# Fitting a Nanobody to the SufBD Protein PH0883

A surface that mixes charged and nonpolar side chains poses a problem for any binder: covering the nonpolar groups also strips water from their polar neighbours, which then need new partners. Here the surface is formed mainly by helices and loops of PH0883, an iron-sulfur cluster assembly SufBD family protein from Pyrococcus horikoshii.

Target sequence: MLLNGEDGSMTIKINHVKEYEALVEIYKKEGLDTSLFGNRIAAIIISGDKIIGLNSVPGVKIRGEEVENGVKADIEIADNVKLPFPIHLCTGYLRSEGYQKVIFNIKIGKNSIVKFTSHCIFPYAKDFSHEALTSIKVGENSWVSYEDEHIHGEGVRMISKTEIELNKNARYTGKFSLTKHRAKELKLEMIANLGERSVLELESKVKAVKDDSVEVREVAYLKGAYSRANLKSTVIAFDEARANVVNEAYGFGDYAKGHVECHEIVKGNADVQTVPLLRVKNDKAELTHEASIGRINEAQLMQLMAKGLTDEEATELIIRGLLGEY

Starting nanobody: EVQLVESGGGLVQPGGSLTLSCAASGFTFSRYALAWYRQAPGKKRELVAGITSGGSTVYMDSVKGRFTISRDNAKNSVYLQMNSLRAEDTAVYYCAAITWYTGRYSYWGQGTLVTVSS

Predicted complex (target, then binder):
Amino acid sequence: MLLNGEDGSMTIKINHVKEYEALVEIYKKEGLDTSLFGNRIAAIIISGDKIIGLNSVPGVKIRGEEVENGVKADIEIADNVKLPFPIHLCTGYLRSEGYQKVIFNIKIGKNSIVKFTSHCIFPYAKDFSHEALTSIKVGENSWVSYEDEHIHGEGVRMISKTEIELNKNARYTGKFSLTKHRAKELKLEMIANLGERSVLELESKVKAVKDDSVEVREVAYLKGAYSRANLKSTVIAFDEARANVVNEAYGFGDYAKGHVECHEIVKGNADVQTVPLLRVKNDKAELTHEASIGRINEAQLMQLMAKGLTDEEATELIIRGLLGEY
Amino acid sequence: EVQLVESGGGLVQPGGSLTLSCAASGFTFSRYALAWYRQAPGKKRELVAGITSGGSTVYMDSVKGRFTISRDNAKNSVYLQMNSLRAEDTAVYYCAAITWYTGRYSYWGQGTLVTVSS
Repeated sequence: MLLNGEDGSMTIKINHVKEYEALVEIYKKEGLDTSLFGNRIAAIIISGDKIIGLNSVPGVKIRGEEVENGVKADIEIADNVKLPFPIHLCTGYLRSEGYQKVIFNIKIGKNSIVKFTSHCIFPYAKDFSHEALTSIKVGENSWVSYEDEHIHGEGVRMISKTEIELNKNARYTGKFSLTKHRAKELKLEMIANLGERSVLELESKVKAVKDDSVEVREVAYLKGAYSRANLKSTVIAFDEARANVVNEAYGFGDYAKGHVECHEIVKGNADVQTVPLLRVKNDKAELTHEASIGRINEAQLMQLMAKGLTDEEATELIIRGLLGEY
Repeated sequence: EVQLVESGGGLVQPGGSLTLSCAASGFTFSRYALAWYRQAPGKKRELVAGITSGGSTVYMDSVKGRFTISRDNAKNSVYLQMNSLRAEDTAVYYCAAITWYTGRYSYWGQGTLVTVSS
């Protein structure tokens, strides 16, 4: 079923009011911003394979299609649009088991400034697979920020693939966070193509615990002259968790400049591997890499706990010290 | 099932000694840090002594030099030797196995009472 939002009003399907309200209550419980459900927010609210809320605003068109096991959405931002509020992408799954596939196609016009706030909300998941495919095309001179914070239950298997295309002078800042809830199995892939004078900043933060398996791959193709990329991955891995982080930068454009940072904190028997792959294809391009891997010292942890800190407080203090700035 | 079972508590006079034992089962003992906590009536539970998986020890200031923690991985046991006991050492003593994740995954015993009085 294809749905279009009405100007300035959130459209809630009659048979889904309780499910919509349940998502709002989860935002409250988890400390997420409930103003994102307001009438002036362009939004698509997904639960399972249903679109349960949809709103467009001037300059933003959101079209959704309910498909087998999921939703496909097209999001278009017109030229010369500067939004005062973020565009809200809420992907919910409130059952304990199943499968969901979500496809987002996002096109930003020229000379526009927009923010996306995305949340995946799977709090009760025990045996749930989620597949996300996202395509983002950013028009000339536009500035996009995209923040993605997840709430997961104990049994989520997630594959997320994002492709980003930056036109001349476009800027994209992306943040992904899954640190307060269980990763379990996570495969995150982000691939960006940078045009002339475009700027990419990506930051991902993941905490892996127990027997979690995490794979992160971030790729920047610096094709345009004077393009710039900064990729930062932070992985905190405890217990028996395994993490593999691959950050790639390819310098094609004259005076292209890329930097890759990988920061890993290990506690217990966790196994974290990082692989930087930097390929300079132009003698006027510059690519650099920084990596750090620290191990939490159990004796230091217990010394802090003997002075009255909880395990959580002492661990946080040590992590801040190892990362240098928090 | 994970179990931590404390023993060795009792009534002792000031200046006396006790040895607390904790027998563990249901997890890979050698991979965990172990600790003794205590809680006196009306007070917060506090870490008394800890021993890492590698055998390093830590103590709260008030028990340094009087208490010794040790572990025997072959017997899945952790011990607390308490010497020169004082009235302020009176508390319920708990054995804990500490995971590398936050305290939500720590395992606790049910406790053993130590009373120091004349």

Residues are numbered sequentially along each chain, without an antibody numbering scheme. All structures and outcomes are computed predictions rather than measurements. Every mutation is in the binder, and each mutant is compared with the reference, the best design so far.

## The three binding loops

The starting nanobody has no reliable pose, so its residues have no assignable contacts. The first mutant combines Ala35Gly in CDR1 with Ile98Lys and Gly103Pro in CDR3. It is predicted to engage the target as poorly as the reference does. The added charge and altered backbone flexibility yield no settled pose.

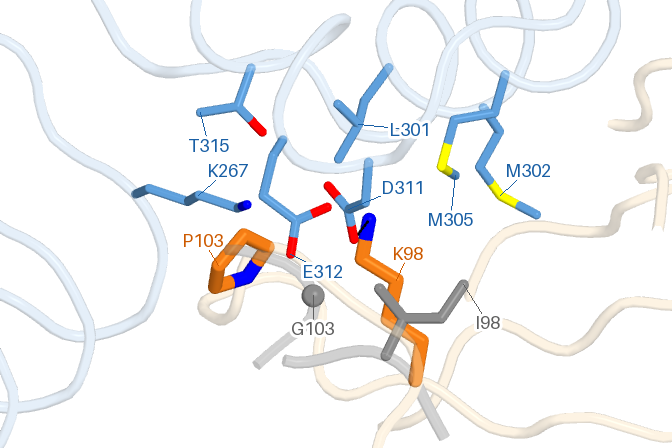
Ile98Lys and Gly103Pro, with old side chains gray and new ones orange, beside target Met305, Asp311 and Glu312 in blue. In every panel, a dashed line is a polar contact in that particular model; the text follows the consensus of the predictions, so the two can differ.

Arg31Ser replaces a long cationic side chain in CDR1 with a small hydroxyl-bearing one. In the calculation, it appears to be neutral. The binder still cannot be placed, and the starting design remains the reference.

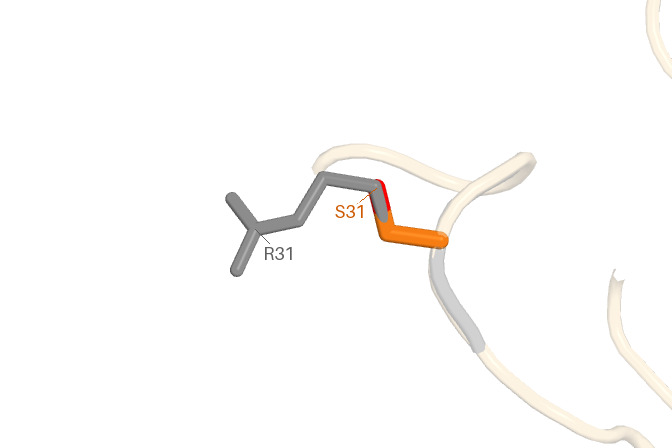
Arg31Ser, with the old binder laid onto the new pose and no target residue close enough to draw.

Thr102Arg and Tyr105Trp give CDR3 a positive charge and a larger aromatic ring. Introducing them is expected to leave binding just as poor. No dependable contacts emerge, and neither is kept.

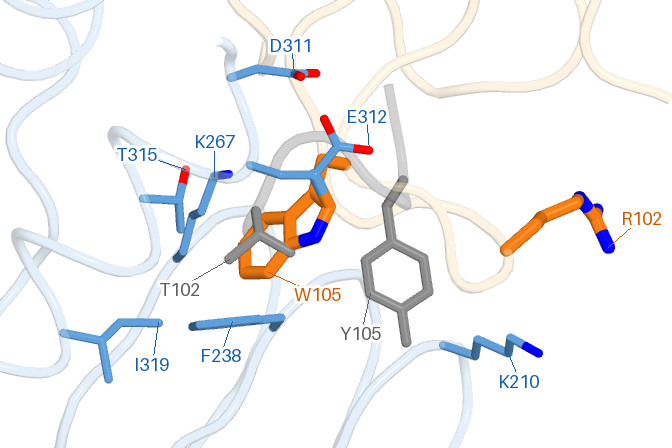
Tyr105Trp and Thr102Arg near target Phe238, Asp311 and Glu312, with the old binder laid onto the new pose.

Arg31His, Ser53Lys and Trp100Arg move positive charge from CDR1 to CDR2 and CDR3. Adding them should make predicted binding no different. The pose remains unresolved, and the reference stands.

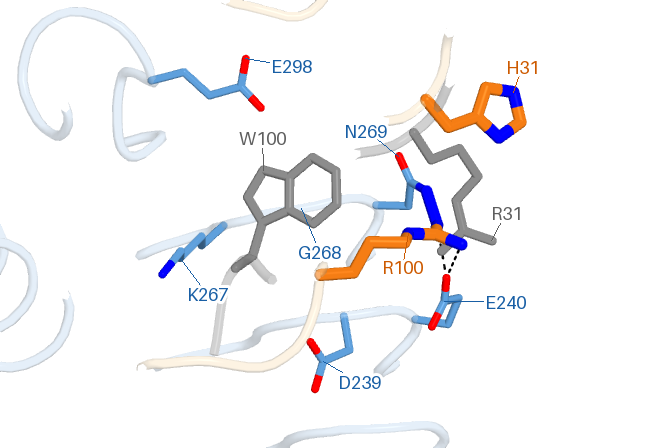
Trp100Arg and Arg31His near target Asp239, Glu240 and Glu298.

The next mutant joins Ser56Thr in CDR2 to Gly103Pro and Arg104Gly in CDR3. It is predicted to engage the target more tightly than the reference does, and all three mutations carry forward. A pose now emerges: binder Pro103 rests against target Glu312, binder Thr56 grazes target Ala299, and binder Gly104 makes no lasting contact. A rigid proline beside a flexible glycine may reshape CDR3 favorably, although the individual effects cannot be separated.

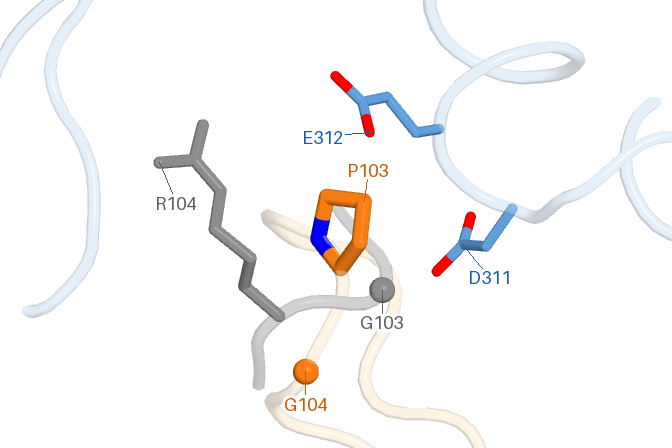
Gly103Pro and Arg104Gly near target Asp311 and Glu312.

## Around target Glu298 and Met302

In this reference, binder Arg31 forms a salt bridge with target Glu240, and binder Ala33 lies against target Met302. Arg31Ser and Ala33Ser alter both, alongside Thr99Leu and Tyr105Trp at positions without stable contacts. The combination appears to compromise modelled binding and is discarded. The pose becomes uncertain, perhaps partly because serine cannot reproduce the salt bridge.

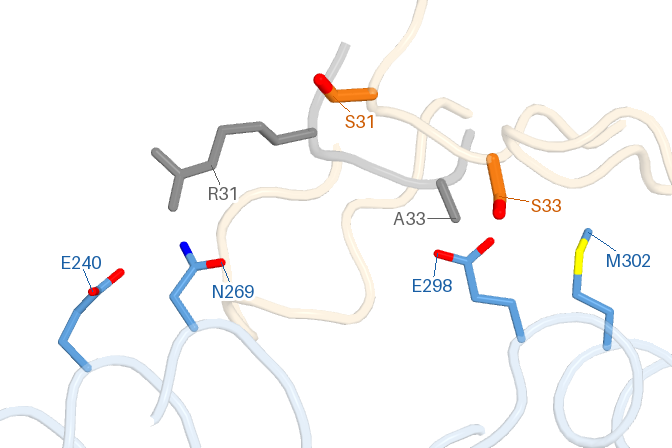
Ala33Ser and Arg31Ser near target Glu240, Glu298 and Met302.

Ala33Thr alone adds a hydroxyl and a methyl group to the side chain touching target Met302. Introducing it is predicted to leave binding about the same, and it is not retained. This mutant lacks a trustworthy pose, so contacts cannot explain the result.

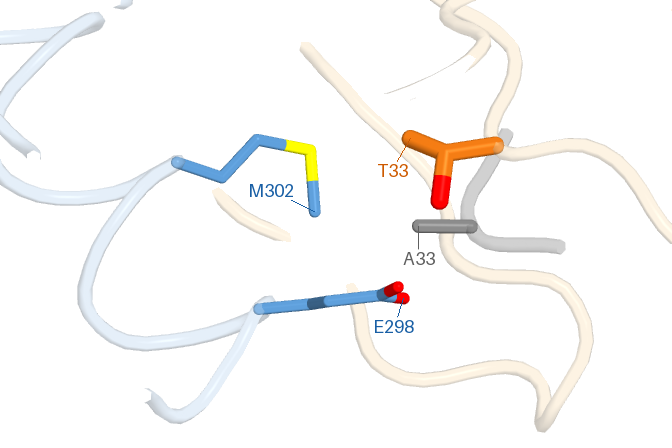
Ala33Thr near target Glu298 and Met302.

Ser53Arg, Ile98Lys and Thr102Arg each add positive charge. Binder Ser53 hydrogen-bonds to target Glu298, binder Ile98 has no regular partner, and binder Thr102 brushes target Val209, Phe238 and Asp239. Adding the three should make predicted binding weaker, so the reference stays. No clear pose survives, suggesting that positive charge near acidic residues is not sufficient by itself.

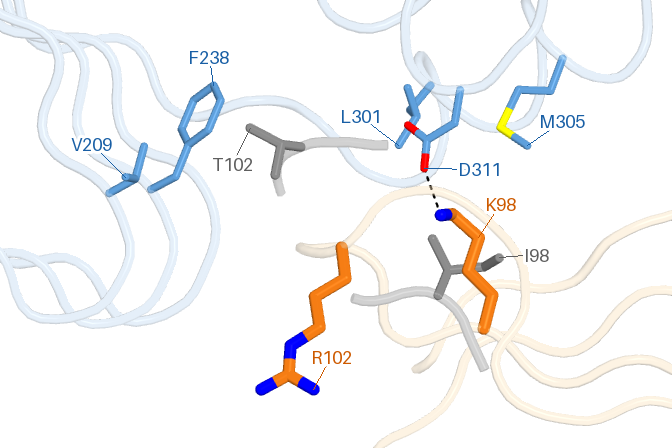
Ile98Lys and Thr102Arg near target Val209, Phe238 and Asp311.

## CDR3 and the neighbouring loops

Ser106Asp places a carboxylate at a CDR3 position with no persistent target contact. This binder is predicted to engage the target less tightly than the reference does and is set aside. Its pose is undefined, leaving no contacts to account for the loss.

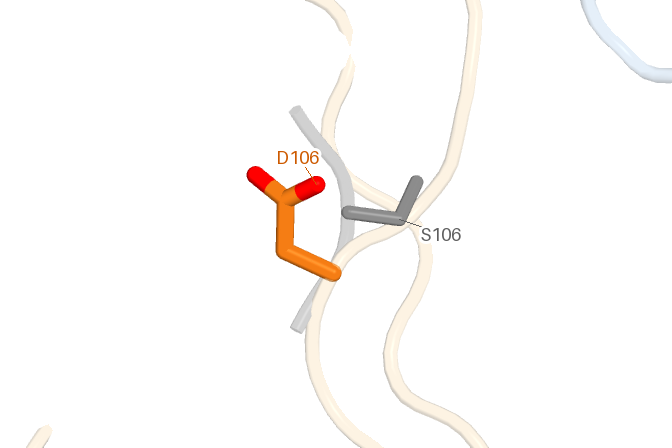
Ser106Asp, with no target residue close enough to draw.

Ala33Ser, Ile98Lys and Tyr105Trp change the residue against target Met302 and two CDR3 residues that lack steady partners. Together they appear neutral in the calculation and are not kept. Binder Lys98 forms a salt bridge with target Asp311, and binder Trp105 meets target Met305. Binder Asp61 also pairs with target Lys307. However, binder Ser33 only skims target Glu298 and Met302, while binder Ser53 loses its hydrogen bonds to that glutamate. The gains and losses plausibly cancel.

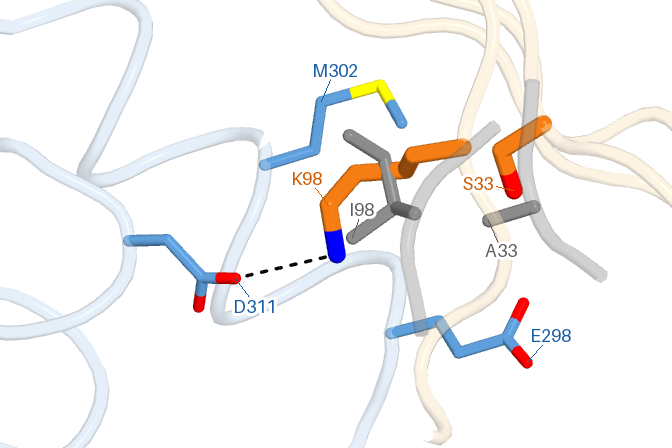
Ala33Ser and Ile98Lys near target Glu298, Met302 and Asp311.

Another mutant combines Ala33Thr, Ser53Arg, Ile98Lys, Thr102Arg and Tyr105Trp. Of the old binder residues, only Ala33 and Ser53 make firm contacts, with target Met302 and Glu298 respectively. Introducing the five is predicted to raise binding greatly, and this mutant becomes the reference.

Binder Thr33 now hydrogen-bonds to target Glu298 while touching target Met302, and binder Trp105 covers target Met302 and Met305. Salt bridges join binder Arg53 to target Glu298, binder Lys98 to target Asp311, and binder Arg102 to target Asp239 and Glu240. The same three cations lower predicted binding without the threonine and tryptophan, so packing against the methionines may position the loops for charge pairing.

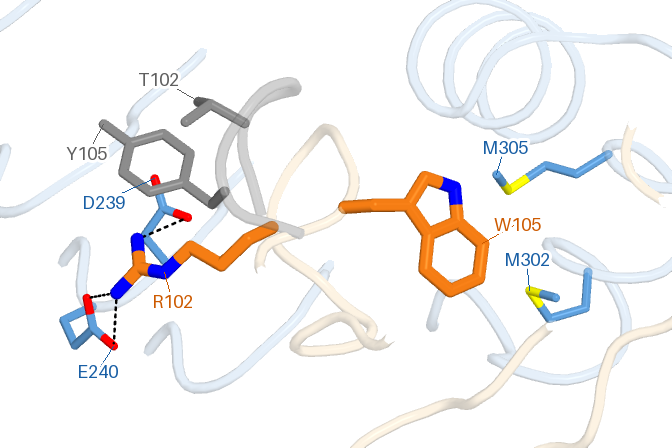
Thr102Arg and Tyr105Trp near target Asp239, Glu240, Met302 and Met305, with the old binder laid onto the new pose.

Lys64Glu in the framework and Ser106Asp in CDR3 make two noncontacting positions acidic. Adding them should make little difference to predicted binding, and neither carries forward. Neither new residue holds the target, but binder Asp61 gains a salt bridge with target Lys307 as binder Arg102 loses one with target Asp239. The earlier cost of Ser106Asp thus seems to depend on the surrounding sequence.

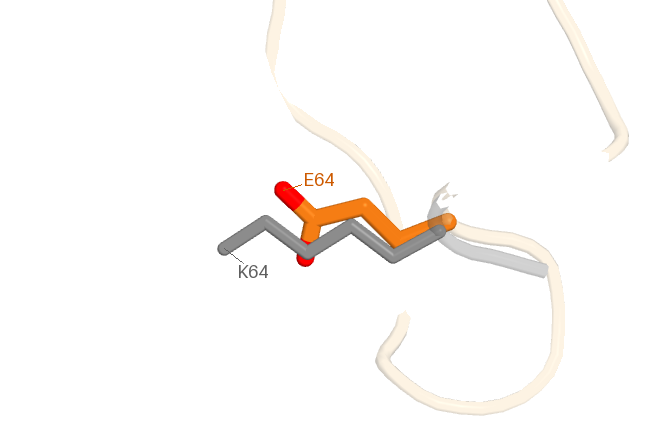
Lys64Glu, with no target residue close enough to draw.

## The helical face and its periphery

Thr52Arg and Arg53Lys alter adjacent CDR2 residues. Binder Thr52 sits against target Glu298 and Ala299, while binder Arg53 holds that glutamate through packing, a salt bridge and a backbone hydrogen bond. The mutant is predicted to engage the target far less tightly than the reference does and is dropped. It has no reliable pose. Arginine may crowd position 52, or lysine may be a poor substitute at 53.

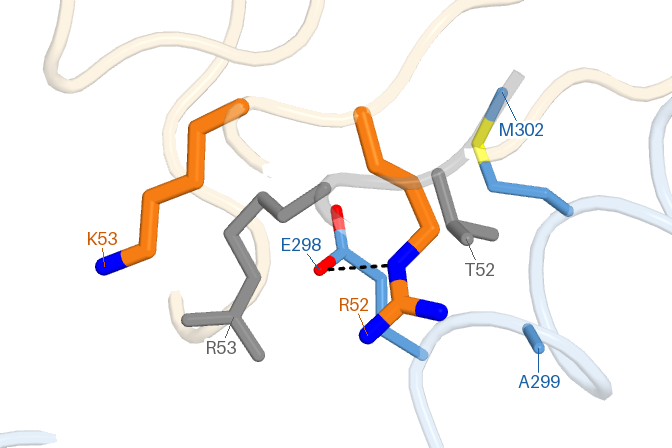
Thr52Arg and Arg53Lys near target Glu298, Ala299 and Met302.

Thr33Ser removes a methyl group from the residue contacting target Glu298 and Met302. It appears to compromise modelled binding severely, so threonine stays. Serine keeps the hydrogen bond but loses the methionine contact. Binder Arg53 also loses its packing and backbone hydrogen bond with target Glu298, and binder Val58 leaves target Ala306. The methyl group probably helps seat this interface, although threonine offers no predicted gain over alanine in the earlier reference.

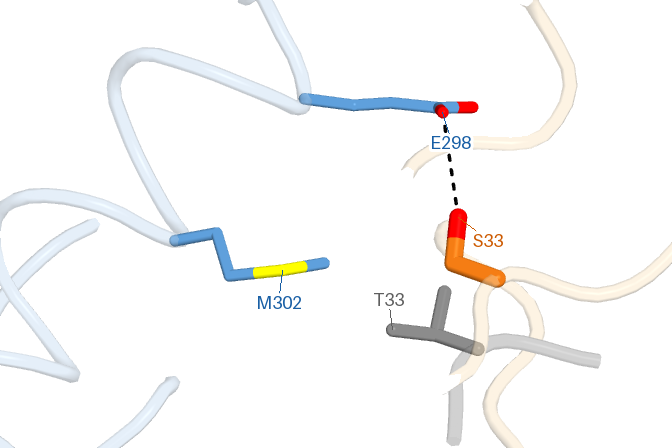
Thr33Ser near target Glu298 and Met302.

Arg31Lys and Ala35Gly in CDR1 accompany Thr99Ile in CDR3; none of the old residues consistently touches the target in this reference. Introducing them is predicted to raise binding, and all are kept. The new residues also lack steady contacts, and binder Tyr101 loses a backbone hydrogen bond to target Lys267. The contacts do not explain the gain, which may reflect loop conformation.

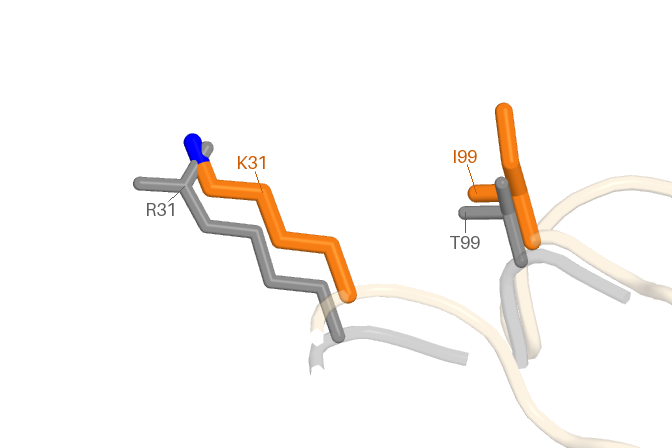
Arg31Lys and Thr99Ile, with no target residue close enough to draw.

## The whole interface

This last mutant is the best design overall, with far better predicted binding than the start and an interface modelled with moderate confidence.

Final nanobody: EVQLVESGGGLVQPGGSLTLSCAASGFTFSKYTLGWYRQAPGKKRELVAGITRGGTTVYMDSVKGRFTISRDNAKNSVYLQMNSLRAEDTAVYYCAAKIWYRPGWSYWGQGTLVTVSS

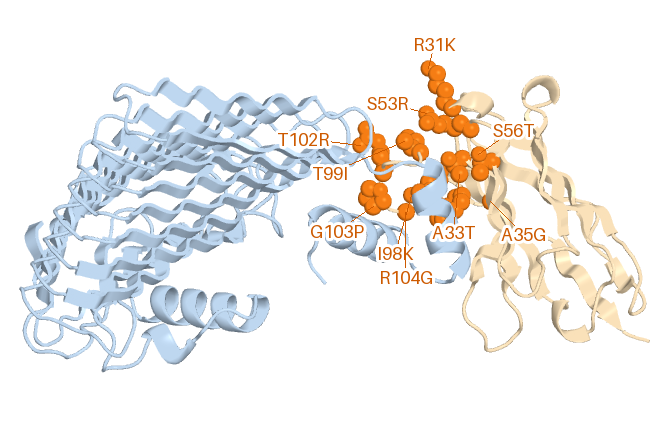
The final complex, with the target pale blue, the binder pale orange and side chains that differ from the start as orange spheres.

The predictions favor nonpolar packing on target Met302, Met305 and Ala306, supplied by binder Leu47, Val58 and Trp105. Binder position 33 is best served by threonine, which touches target Met302 while hydrogen-bonding to target Glu298. Compact threonines at binder positions 52 and 56 fit against target Ala299, and the aromatic binder residues Trp100 and Tyr101 cover target Lys267 and nearby loops.

Around this packing, the predictions favor long cationic side chains: binder Arg53 for target Glu298, binder Lys98 for target Asp311, and binder Arg102 for target Asp239 and Glu240. They also support keeping the binder's Pro103–Gly104 segment, whose glycine makes a backbone hydrogen bond to target Asp311. They disfavor adding the cations without the accompanying packing residues, trimming binder Thr33 to serine, and combining arginine at binder position 52 with lysine at 53.